Target: DAHP synthase ferredoxin-like domain-containing protein from Flavihumibacter: MTDYFFYFYAGMETMKFIAVVENKQEIDRIAEALRNMGCTIERILKRTGVISGQSGSRSLRDLAIKGIRSVEPERNVKKL

Starting nanobody, numbered sequentially from its first residue: QVQLVESGGGLVQAGGSLRLSCAASGFTISDDRMRWYRQAPGKEREWVAAIRNGDGTTYYADSVKGRFTISRDNAKNTVYLQMNSLKPEDTAVYYCNVEIKENPDNLGHYWGQGTQVTVSA

Predicted complex (target, then binder):
């Protein structure tokens, strides 16, 4: 594929997402569900009900499971 | 400080088996999650399997369920991926990953260098 350092390659090819949970008390359960779908979870903000991470091979539409109010791409400056 | 080293990749015929190892150092296994990912040429890296080190619970992607088994040896600080009934579509570089809680809000992810698995028809 490339001569990239491993961490650059991973960050450049996957979509970062921000998911807002419907019920903040369920955030850990929802984060585990996302992990079991293959996401790499990077941040769990219990006070605001926000989970962020990288979707891997999943589309953001796939991440809109029960208990998630919304999933949006986290805006980043991407390298071409 | 955290290091992961994969090994055990190689060339194998379809239907064959292979066992990958991920030797970990620089952290103490606790509630950490260790995972296998793979990346085939021209494709995005995809998750394969996970083990929650605290209780040993295992998880698998649908594409490998029933064929792959993730396991651990805490004494050797090593995680394994037993791959059976291999198919050409399993051809990929396999990466080990660990998720470590760094503070209340943040999870760090660390990756190995990868090991090549090639499955010939």
């Amino acid at each position: 594929m490339t001569d990239y350092f491993f961490y650059f390659y991973a960050g450049m090819e996957t979509m970062k997402f921000i998911a807002v949970v419907e019920n903040k008390q369920e955030i850990d359960r929802i984060a585990e569900a996302l992990r079991n779908m293959g996401c790499t979870i990077e941040r769990i903000l219990k006070r605001t009900g926000v989970i962020s991470g990288q979707s891997g091979s999943r589309s953001l539409r796939d991440l809109a499971i029960k208990g998630i109010r919304s999933v949006e791409p986290e805006r980043n400056v991407k390298k071409l | 400080q955290v290091q992961l080293v994969e090994s055990g990749g190689g060339l194998v015929q379809a239907g064959g088996s292979l066992r990958l190892s991920c030797a970990a150092s620089g952290f103490t296994i606790s509630d950490d999650r260790m995972r296998w990912y793979r990346q085939a040429p021209g494709k995005e890296r995809e998750w394969v399997a996970a083990i929650r080190n605290g209780d040993g619970t295992t998880y698998y992607a649908d594409s490998v369920k029933g064929r792959f088994t993730i396991s651990r040896d805490n004494a050797k600080n090593t995680v394994y991926l037993q791959m059976n009934s291999l198919k050409p579509e399993d051809t990929a570089v396999y990466y080990c990953n660990v998720e470590i809680k760094e503070n209340p809000d943040n999870l760090g992810h660390y990756w190995g260098q990868g090991t090549q698995v090639t499955v010939s028809a």

Every structure and binding outcome on this page was computed by a structure prediction model; none was measured in the lab.

## Variant 1: R33Y/L107F

R33Y/L107F was predicted to leave the binder's hold on the target looser than in the running best, at this point the starting design. Neither mutation was kept. In CDR1, the binder's Arg33 had formed a salt bridge with target Glu32 and packed against target Arg35, both on a helix. Tyr33 kept the packing but had only an H-bond for Glu32, probably a weaker match for an acidic residue. In CDR3, Phe107 kept all of Leu107's contacts with the target strand: packing on Ile41, Glu42 and Ile44, and a backbone-backbone H-bond with Glu42.

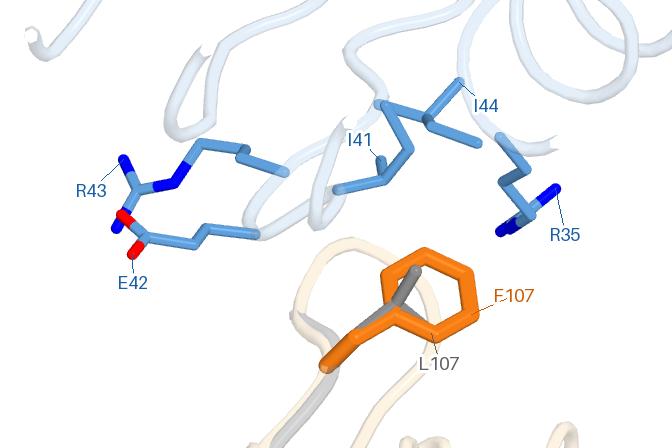
L107F in CDR3, with the old side chain in gray, the new one in orange and target residues Arg35, Ile41, Glu42, Arg43 and Ile44 in blue. Only one of the repeated predictions is pictured each time, with dashes for its possible hydrogen bonds; the text goes by what most predictions agree on, which may be fewer bonds.

## Variant 2: I100V/L107F

Applied to the running best, I100V/L107F was predicted to favor binding, and both mutations were carried forward. Position 100 in CDR3 had no steady target contact with either Ile or Val. Phe107 again covered Ile41, Glu42 and Ile44 and kept the backbone pairing with Glu42. Its larger aromatic surface may suit this partly greasy strand, but the two mutations were not separated. As L107F was also in the previous variant, that loss more likely came from R33Y.

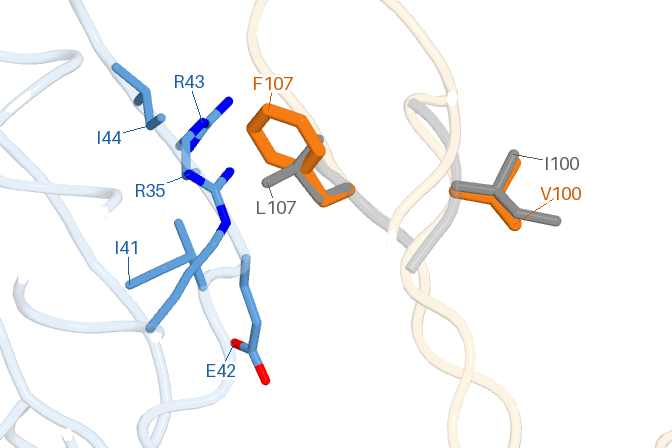
L107F and I100V in CDR3, beside target residues Arg35, Ile41, Glu42, Arg43 and Ile44.

## Variant 3: Y59I/H109Y

Predicted binding by the Y59I/H109Y variant trailed that of the running best by a wide margin, so neither mutation was kept. In CDR2, Tyr59 had H-bonded to target Glu32 and packed on Asn36. In CDR3, His109 had packed on Thr40 and H-bonded to the backbone of Ile41. The model found no reliable placement for the new complex, so its contacts can't be read. Ile59 cannot make a side-chain H-bond, which may have contributed; the share due to H109Y is unknown.

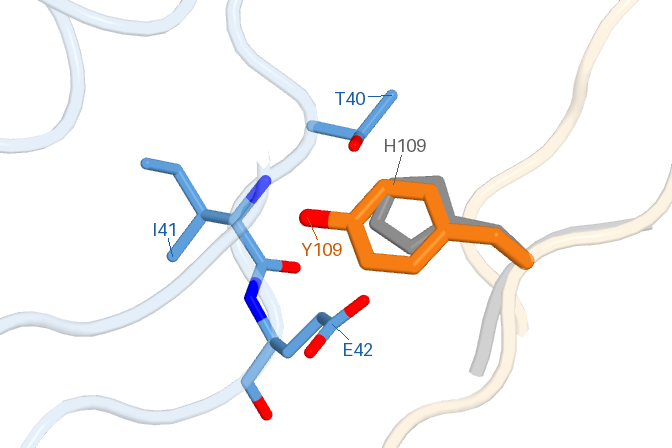
H109Y laid onto the earlier design's pose, near target residues Thr40, Ile41 and Glu42.

## Variant 4: R33T/E99D

Summary line: R33T/E99D and predicted binding to the target. Direction: sharply downward. The running best was unchanged. The two binder residues had formed complementary salt bridges with the target helix, Arg33 in CDR1 with Glu32 and Glu99 in CDR3 with Arg35. Thr33 has no charge to offer Glu32, while Asp99 keeps the negative charge on a shorter side chain. Weakened charge pairing is a plausible reason, but with no dependable pose the two effects can't be told apart.

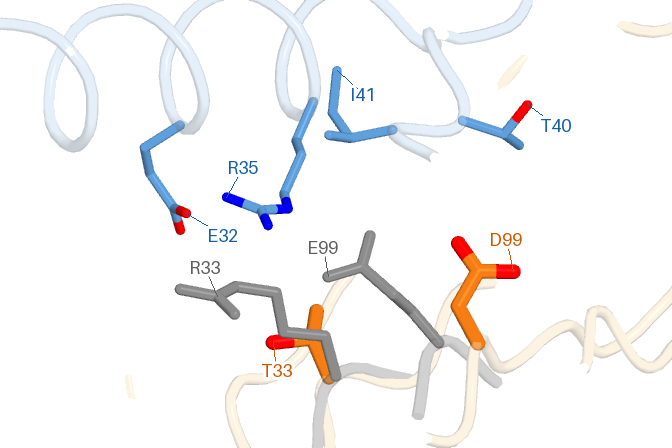
R33T and E99D laid onto the earlier design's pose, near target residues Glu32, Arg35, Thr40 and Ile41.

## Variant 5: R33I/H109L

The predicted binding call for R33I/H109L against the target was a large loss, and the running best stood. Ile33 replaced a positive residue that had bridged to target Glu32 with a greasy one. Leu109 replaced a His that had packed on Thr40 and H-bonded to the backbone of Ile41. Both new side chains lack polar groups, so the lost polar partners are the likeliest explanation. The model gave no trustworthy complex in which to check this.

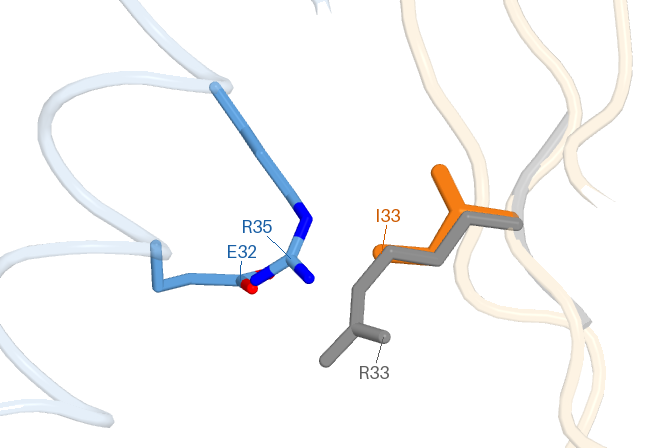
R33I laid onto the earlier design's pose, near target residues Glu32 and Arg35.

## Variant 6: N106Q/F107N

With N106Q/F107N, the overall complex was modelled as much more loosely bound, and the mutations were dropped. These CDR3 neighbors face the target strand: Asn106 had H-bonded to Arg43, and Phe107 had packed on Ile41, Glu42 and Ile44. Gln106 is still polar and uncharged, though longer. Asn107 is the more drastic swap, putting a small polar group where a large aromatic had been, and may account for much of the drop. The new contacts could not be read with confidence.

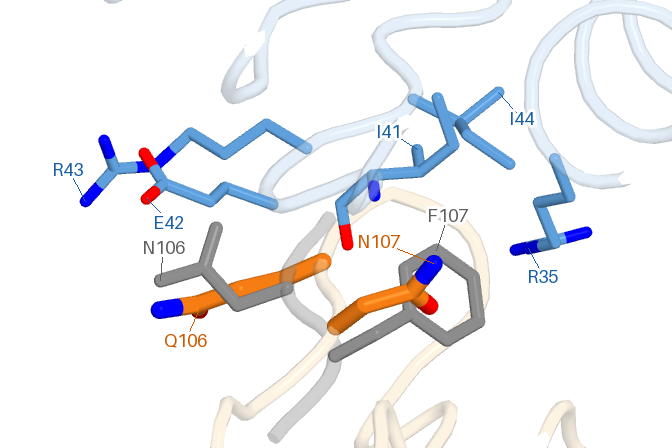
F107N and N106Q in CDR3, beside target residues Arg35, Ile41, Glu42, Arg43 and Ile44.

## Variant 7: Y59F/E99N

Y59F/E99N was predicted to leave the binder's hold on the target far looser than in the running best, which therefore stayed as it was. Phe59 in CDR2 lacks the hydroxyl of Tyr59, which had H-bonded to target Glu32. Asn99 in CDR3 lacks the negative charge that had paired Glu99 with target Arg35. Loss of that salt bridge is a reasonable suspect, but the model settled on no clear pose, and the variant doesn't separate the two mutations.

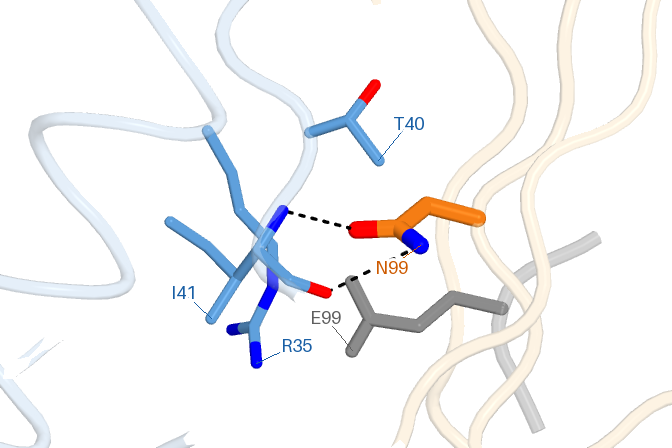
E99N in CDR3, beside target residues Arg35, Thr40 and Ile41.

## Variant 8: Y59T/N106S

Applied to the running best, Y59T/N106S was predicted to be binding-neutral, and it was not carried forward. Thr59 gave up Tyr59's H-bond to target Glu32 but gained one to Asn36, and still packed there. Ser106 lost Asn106's H-bond to Arg43 and only grazed Glu42 and Arg43. The new H-bond at Asn36 may have offset part of what was lost. The result suggests that neither original side chain was indispensable in this background.

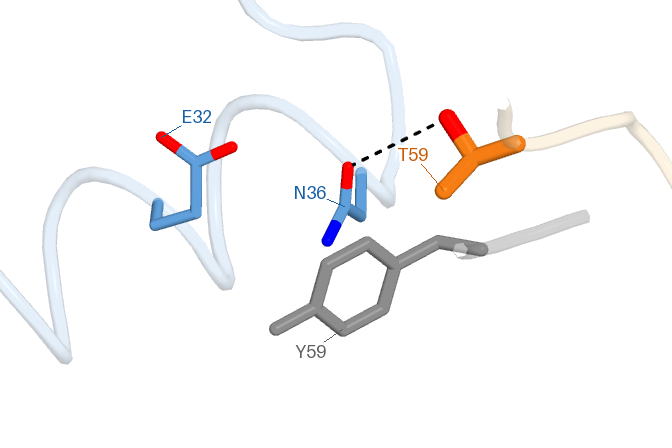
Y59T in CDR2, beside target residues Glu32 and Asn36.

## Variant 9: Y59S/F107E

Predicted binding by the Y59S/F107E variant fell far behind that of the running best, and neither mutation was kept. Ser59 is a small polar stand-in for Tyr59, which had contacted Glu32 and Asn36. Glu107 put a negative charge where Phe107 had packed on Ile41, Ile44 and the acidic Glu42. A charge beside greasy residues and a like-charged one is the probable problem, though no confident complex came out to confirm it.

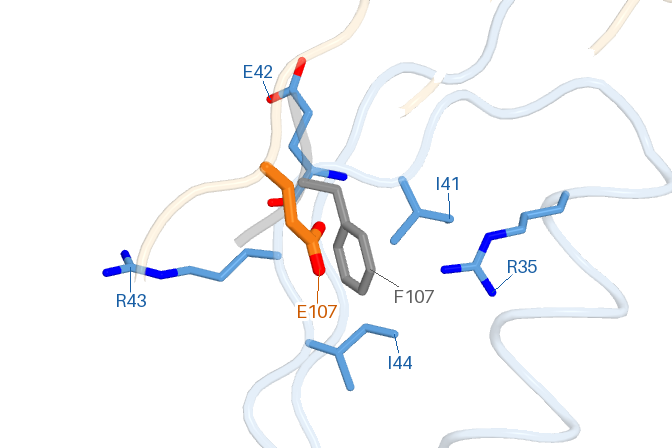
F107E laid onto the earlier design's pose, near target residues Arg35, Ile41, Glu42, Arg43 and Ile44.

## Variant 10: I29V/P104E

Summary line: I29V/P104E and predicted binding to the target. Direction: upward. Both mutations entered the running best. Position 29 in CDR1 had no steady target contact before or after. In CDR3, Pro104 had none either, and Glu104 did no more than brush Ile44. The contacts therefore don't explain the gain, and it can't be assigned to one mutation.

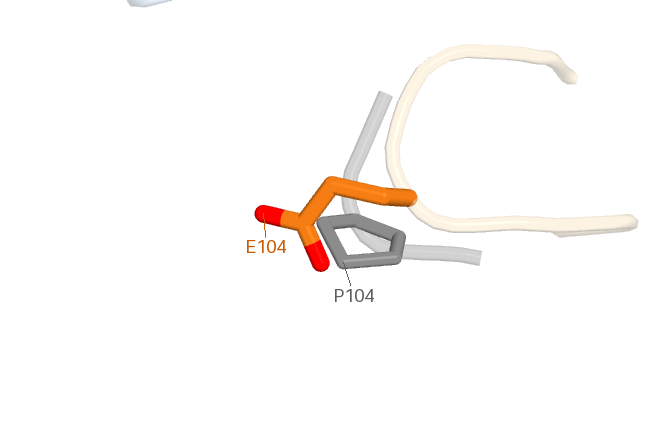
P104E in CDR3, with no target residue close enough to be drawn.

## Variant 11: D105E/G108K

The predicted binding call for D105E/G108K against the target was no change, and the running best was retained. In CDR3, Glu105 kept what Asp105 had: a backbone-backbone H-bond with Ile44 and packing on Leu45. The acidic group was also conserved, which fits the flat result. Position 108 had no steady target contact as Gly or as Lys. Elsewhere, the binder's framework Arg45 gained packing on target Thr14, with no visible net benefit.

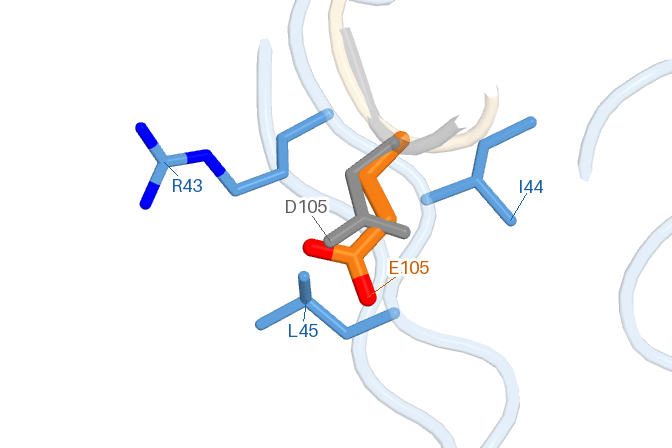
D105E in CDR3, beside target residues Arg43, Ile44 and Leu45.

## Variant 12: D105E/F107A

With D105E/F107A, the overall complex was predicted to be much more loosely bound, and the running best did not change. Asp105 had paired with Ile44 through the backbone and packed on Leu45; Phe107 had covered Ile41, Glu42 and Ile44. D105E had just proved neutral alongside G108K, so suspicion falls on F107A. Ala is far smaller than Phe and can cover much less of the strand. The model offered no reliable pose to show what remained.

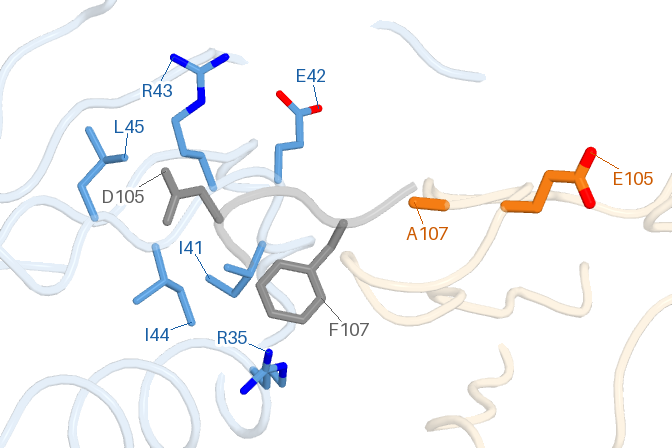
F107A and D105E laid onto the earlier design's pose, near target residues Arg35, Ile41, Glu42, Arg43, Ile44 and Leu45.

## Variant 13: R35N/Y59F

R35N/Y59F was predicted to leave the binder's hold on the target tighter than in the running best, and both mutations were carried forward. In CDR1, the binder's Arg35 had H-bonded to the backbone of target Cys39; Asn35 made no steady contact. In CDR2, Phe59 packed on Asn36 as Tyr59 had. Elsewhere, the binder's Arg33 gained an H-bond to Asn36, and its Arg45 gained packing on Thr14 and an H-bond to Thr40. These new contacts may outweigh the lost one, but the mutations weren't tested apart.

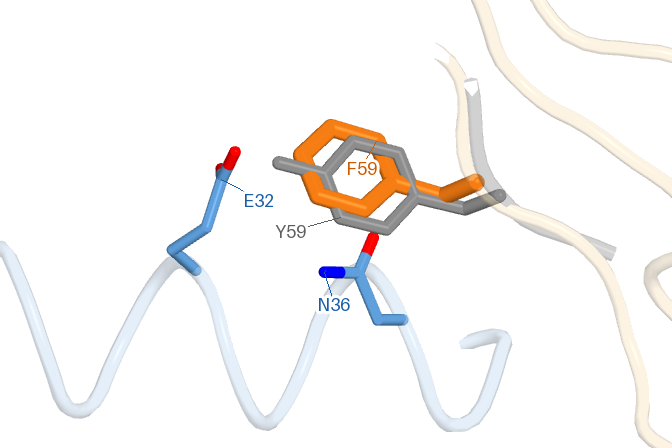
Y59F in CDR2, beside target residues Glu32 and Asn36.

## Variant 14: F59Y/F107T

Applied to the running best, F59Y/F107T was predicted to disfavor binding strongly, and it was set aside. Tyr59 still packed on Asn36. Thr107 kept the backbone-backbone H-bond with Glu42 but packed only on that residue, losing Ile41 and Ile44. The smaller side chain probably left the greasy part of the strand uncovered. Further off, Arg52 in CDR2 lost its salt bridge with Glu32, and framework Tyr37 swapped an H-bond to the backbone of Gly38 for packing on Thr40.

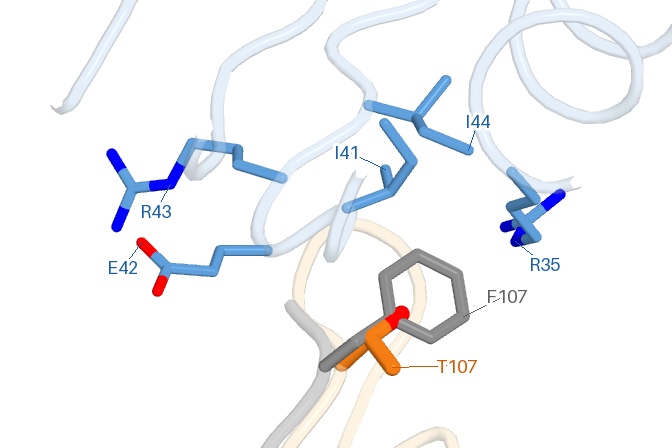
F107T in CDR3, beside target residues Arg35, Ile41, Glu42, Arg43 and Ile44.

## Variant 15: F59Y/E104P

Predicted binding by the F59Y/E104P variant trailed that of the running best by a large margin, so Phe59 and Glu104 stayed. Tyr59 packed on Asn36 just as Phe59 had, and position 104 had no steady target contact with either residue. The one recorded loss was the H-bond from the binder's Asn106 to target Arg43. That seems too little to explain so large a drop, and the cause remains open.

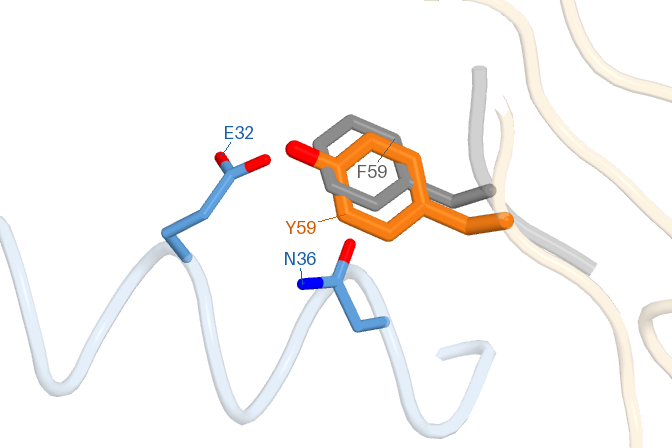
F59Y in CDR2, beside target residues Glu32 and Asn36.

## Variant 16: R33D/F59Q

Summary line: R33D/F59Q and predicted binding to the target. Direction: steeply downward. The running best was kept. Arg33 had bridged to target Glu32, packed on Arg35 and H-bonded to Asn36. Asp33 reversed the charge, so repulsion from Glu32 is the likely fault. Gln59 also replaced an aromatic that had packed on Asn36, and its contribution is unknown. No dependable pose was obtained.

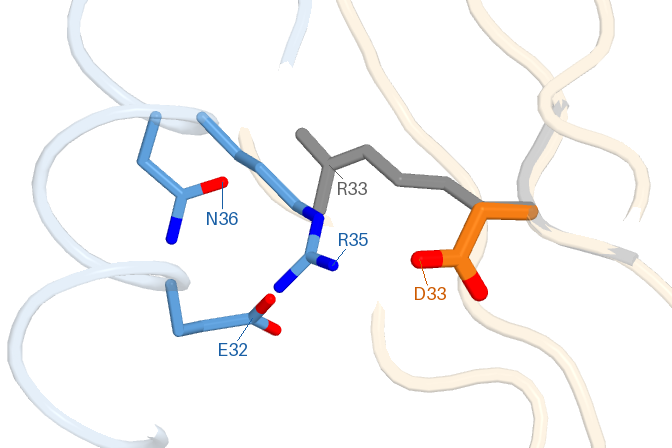
R33D laid onto the earlier design's pose, near target residues Glu32, Arg35 and Asn36.

## Variant 17: N106S/F107L

The predicted binding call for N106S/F107L against the target was a loss, and neither mutation was adopted. Ser106 gave up the H-bond to Arg43 and made only slight contact with Glu42 and Arg43. Leu107 kept the packing on Ile41, Glu42 and Ile44 and the backbone pairing with Glu42, though without Phe's aromatic ring. Elsewhere, Arg33 lost its salt bridge with Glu32, and Arg45 lost its packing on Thr14. Those losses may matter as much as the mutated positions.

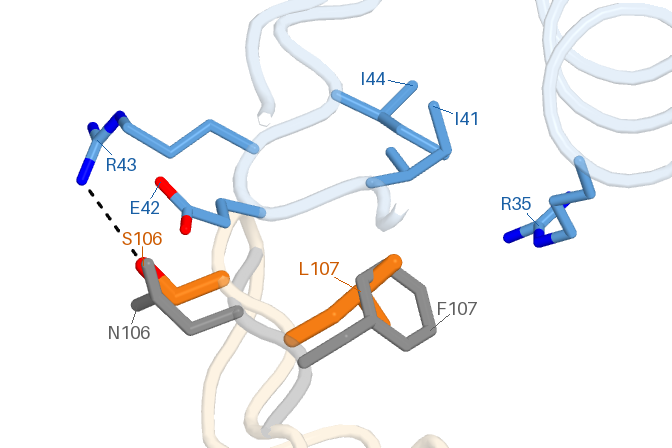
F107L and N106S in CDR3, beside target residues Arg35, Ile41, Glu42, Arg43 and Ile44.

## Variant 18: R33N/Y110F

With R33N/Y110F, the overall complex was modelled as far more loosely bound, and the running best was left in place. Asn33 is polar but uncharged, so it cannot replace Arg33's salt bridge with target Glu32, the most likely reason for the drop. Tyr110 in CDR3 had no steady target contact, and Phe110 only removes its hydroxyl. The new pose was too uncertain to read.

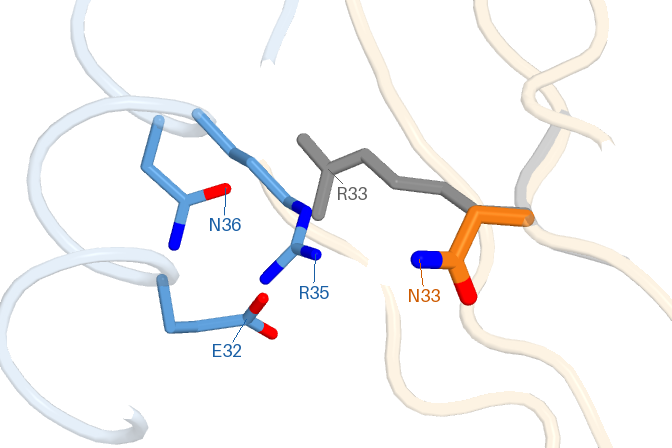
R33N laid onto the earlier design's pose, near target residues Glu32, Arg35 and Asn36.

## Overall best

The overall best was the variant 13 design, predicted to bind far better than the start. It carries I29V/R35N/Y59F/I100V/P104E/L107F: QVQLVESGGGLVQAGGSLRLSCAASGFTVSDDRMNWYRQAPGKEREWVAAIRNGDGTTFYADSVKGRFTISRDNAKNTVYLQMNSLKPEDTAVYYCNVEVKENEDNFGHYWGQGTQVTVSA

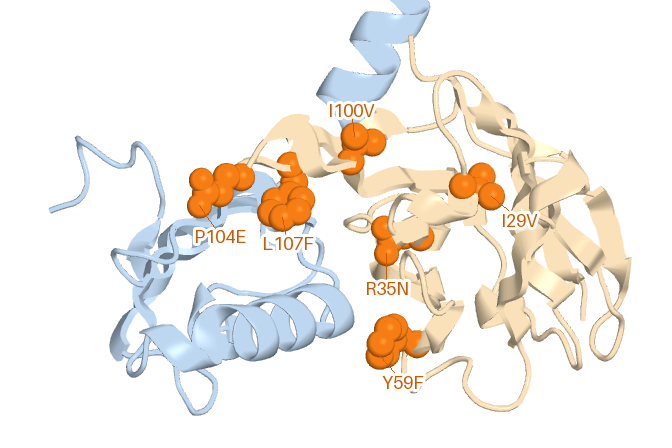
The whole final complex, with the target in pale blue, the binder in pale orange and the side chains that differ from the start as orange spheres.

## What this target wants from a binder

The predictions favor a binder that matches charges along the target's helix and lays an aromatic on its neighboring strand.

On the helix, Glu32 calls for a positive side chain. Arg33 and Arg52 fill that role in the final design. Tyr, Thr, Ile, Asp and Asn at position 33 all appeared in losing variants, though always with a second mutation. Arg35 of the target calls for a negative one: Glu99 suits it, while the Asp99 and Asn99 variants both lost heavily.

On the strand, Ile41, Glu42 and Ile44 favor a large greasy side chain at position 107. Phe was in every improved design. Leu came with a plain loss, and Asn, Glu, Ala and Thr with large ones, again in company. Keeping the backbone pairing with Glu42 was not enough for Thr. His109, which contacts Thr40 and Ile41, is best left alone: Tyr and Leu both came with large losses.

Other positions look more forgiving. An acidic residue at 105 worked as Asp or Glu, and Ser106 was tolerated in one of its two variants. Position 59 accepted Thr without a change, and Phe was part of a gain, so an H-bond to Glu32 there seems dispensable. Asn35 came in with that same gain, suggesting that Arg isn't needed at 35. Glu104 arrived with a gain and its reversal with a loss, but the contacts don't show why.

Above all, the predictions advise against removing or reversing the charges that face Glu32 and Arg35, and against small, polar or charged side chains at position 107.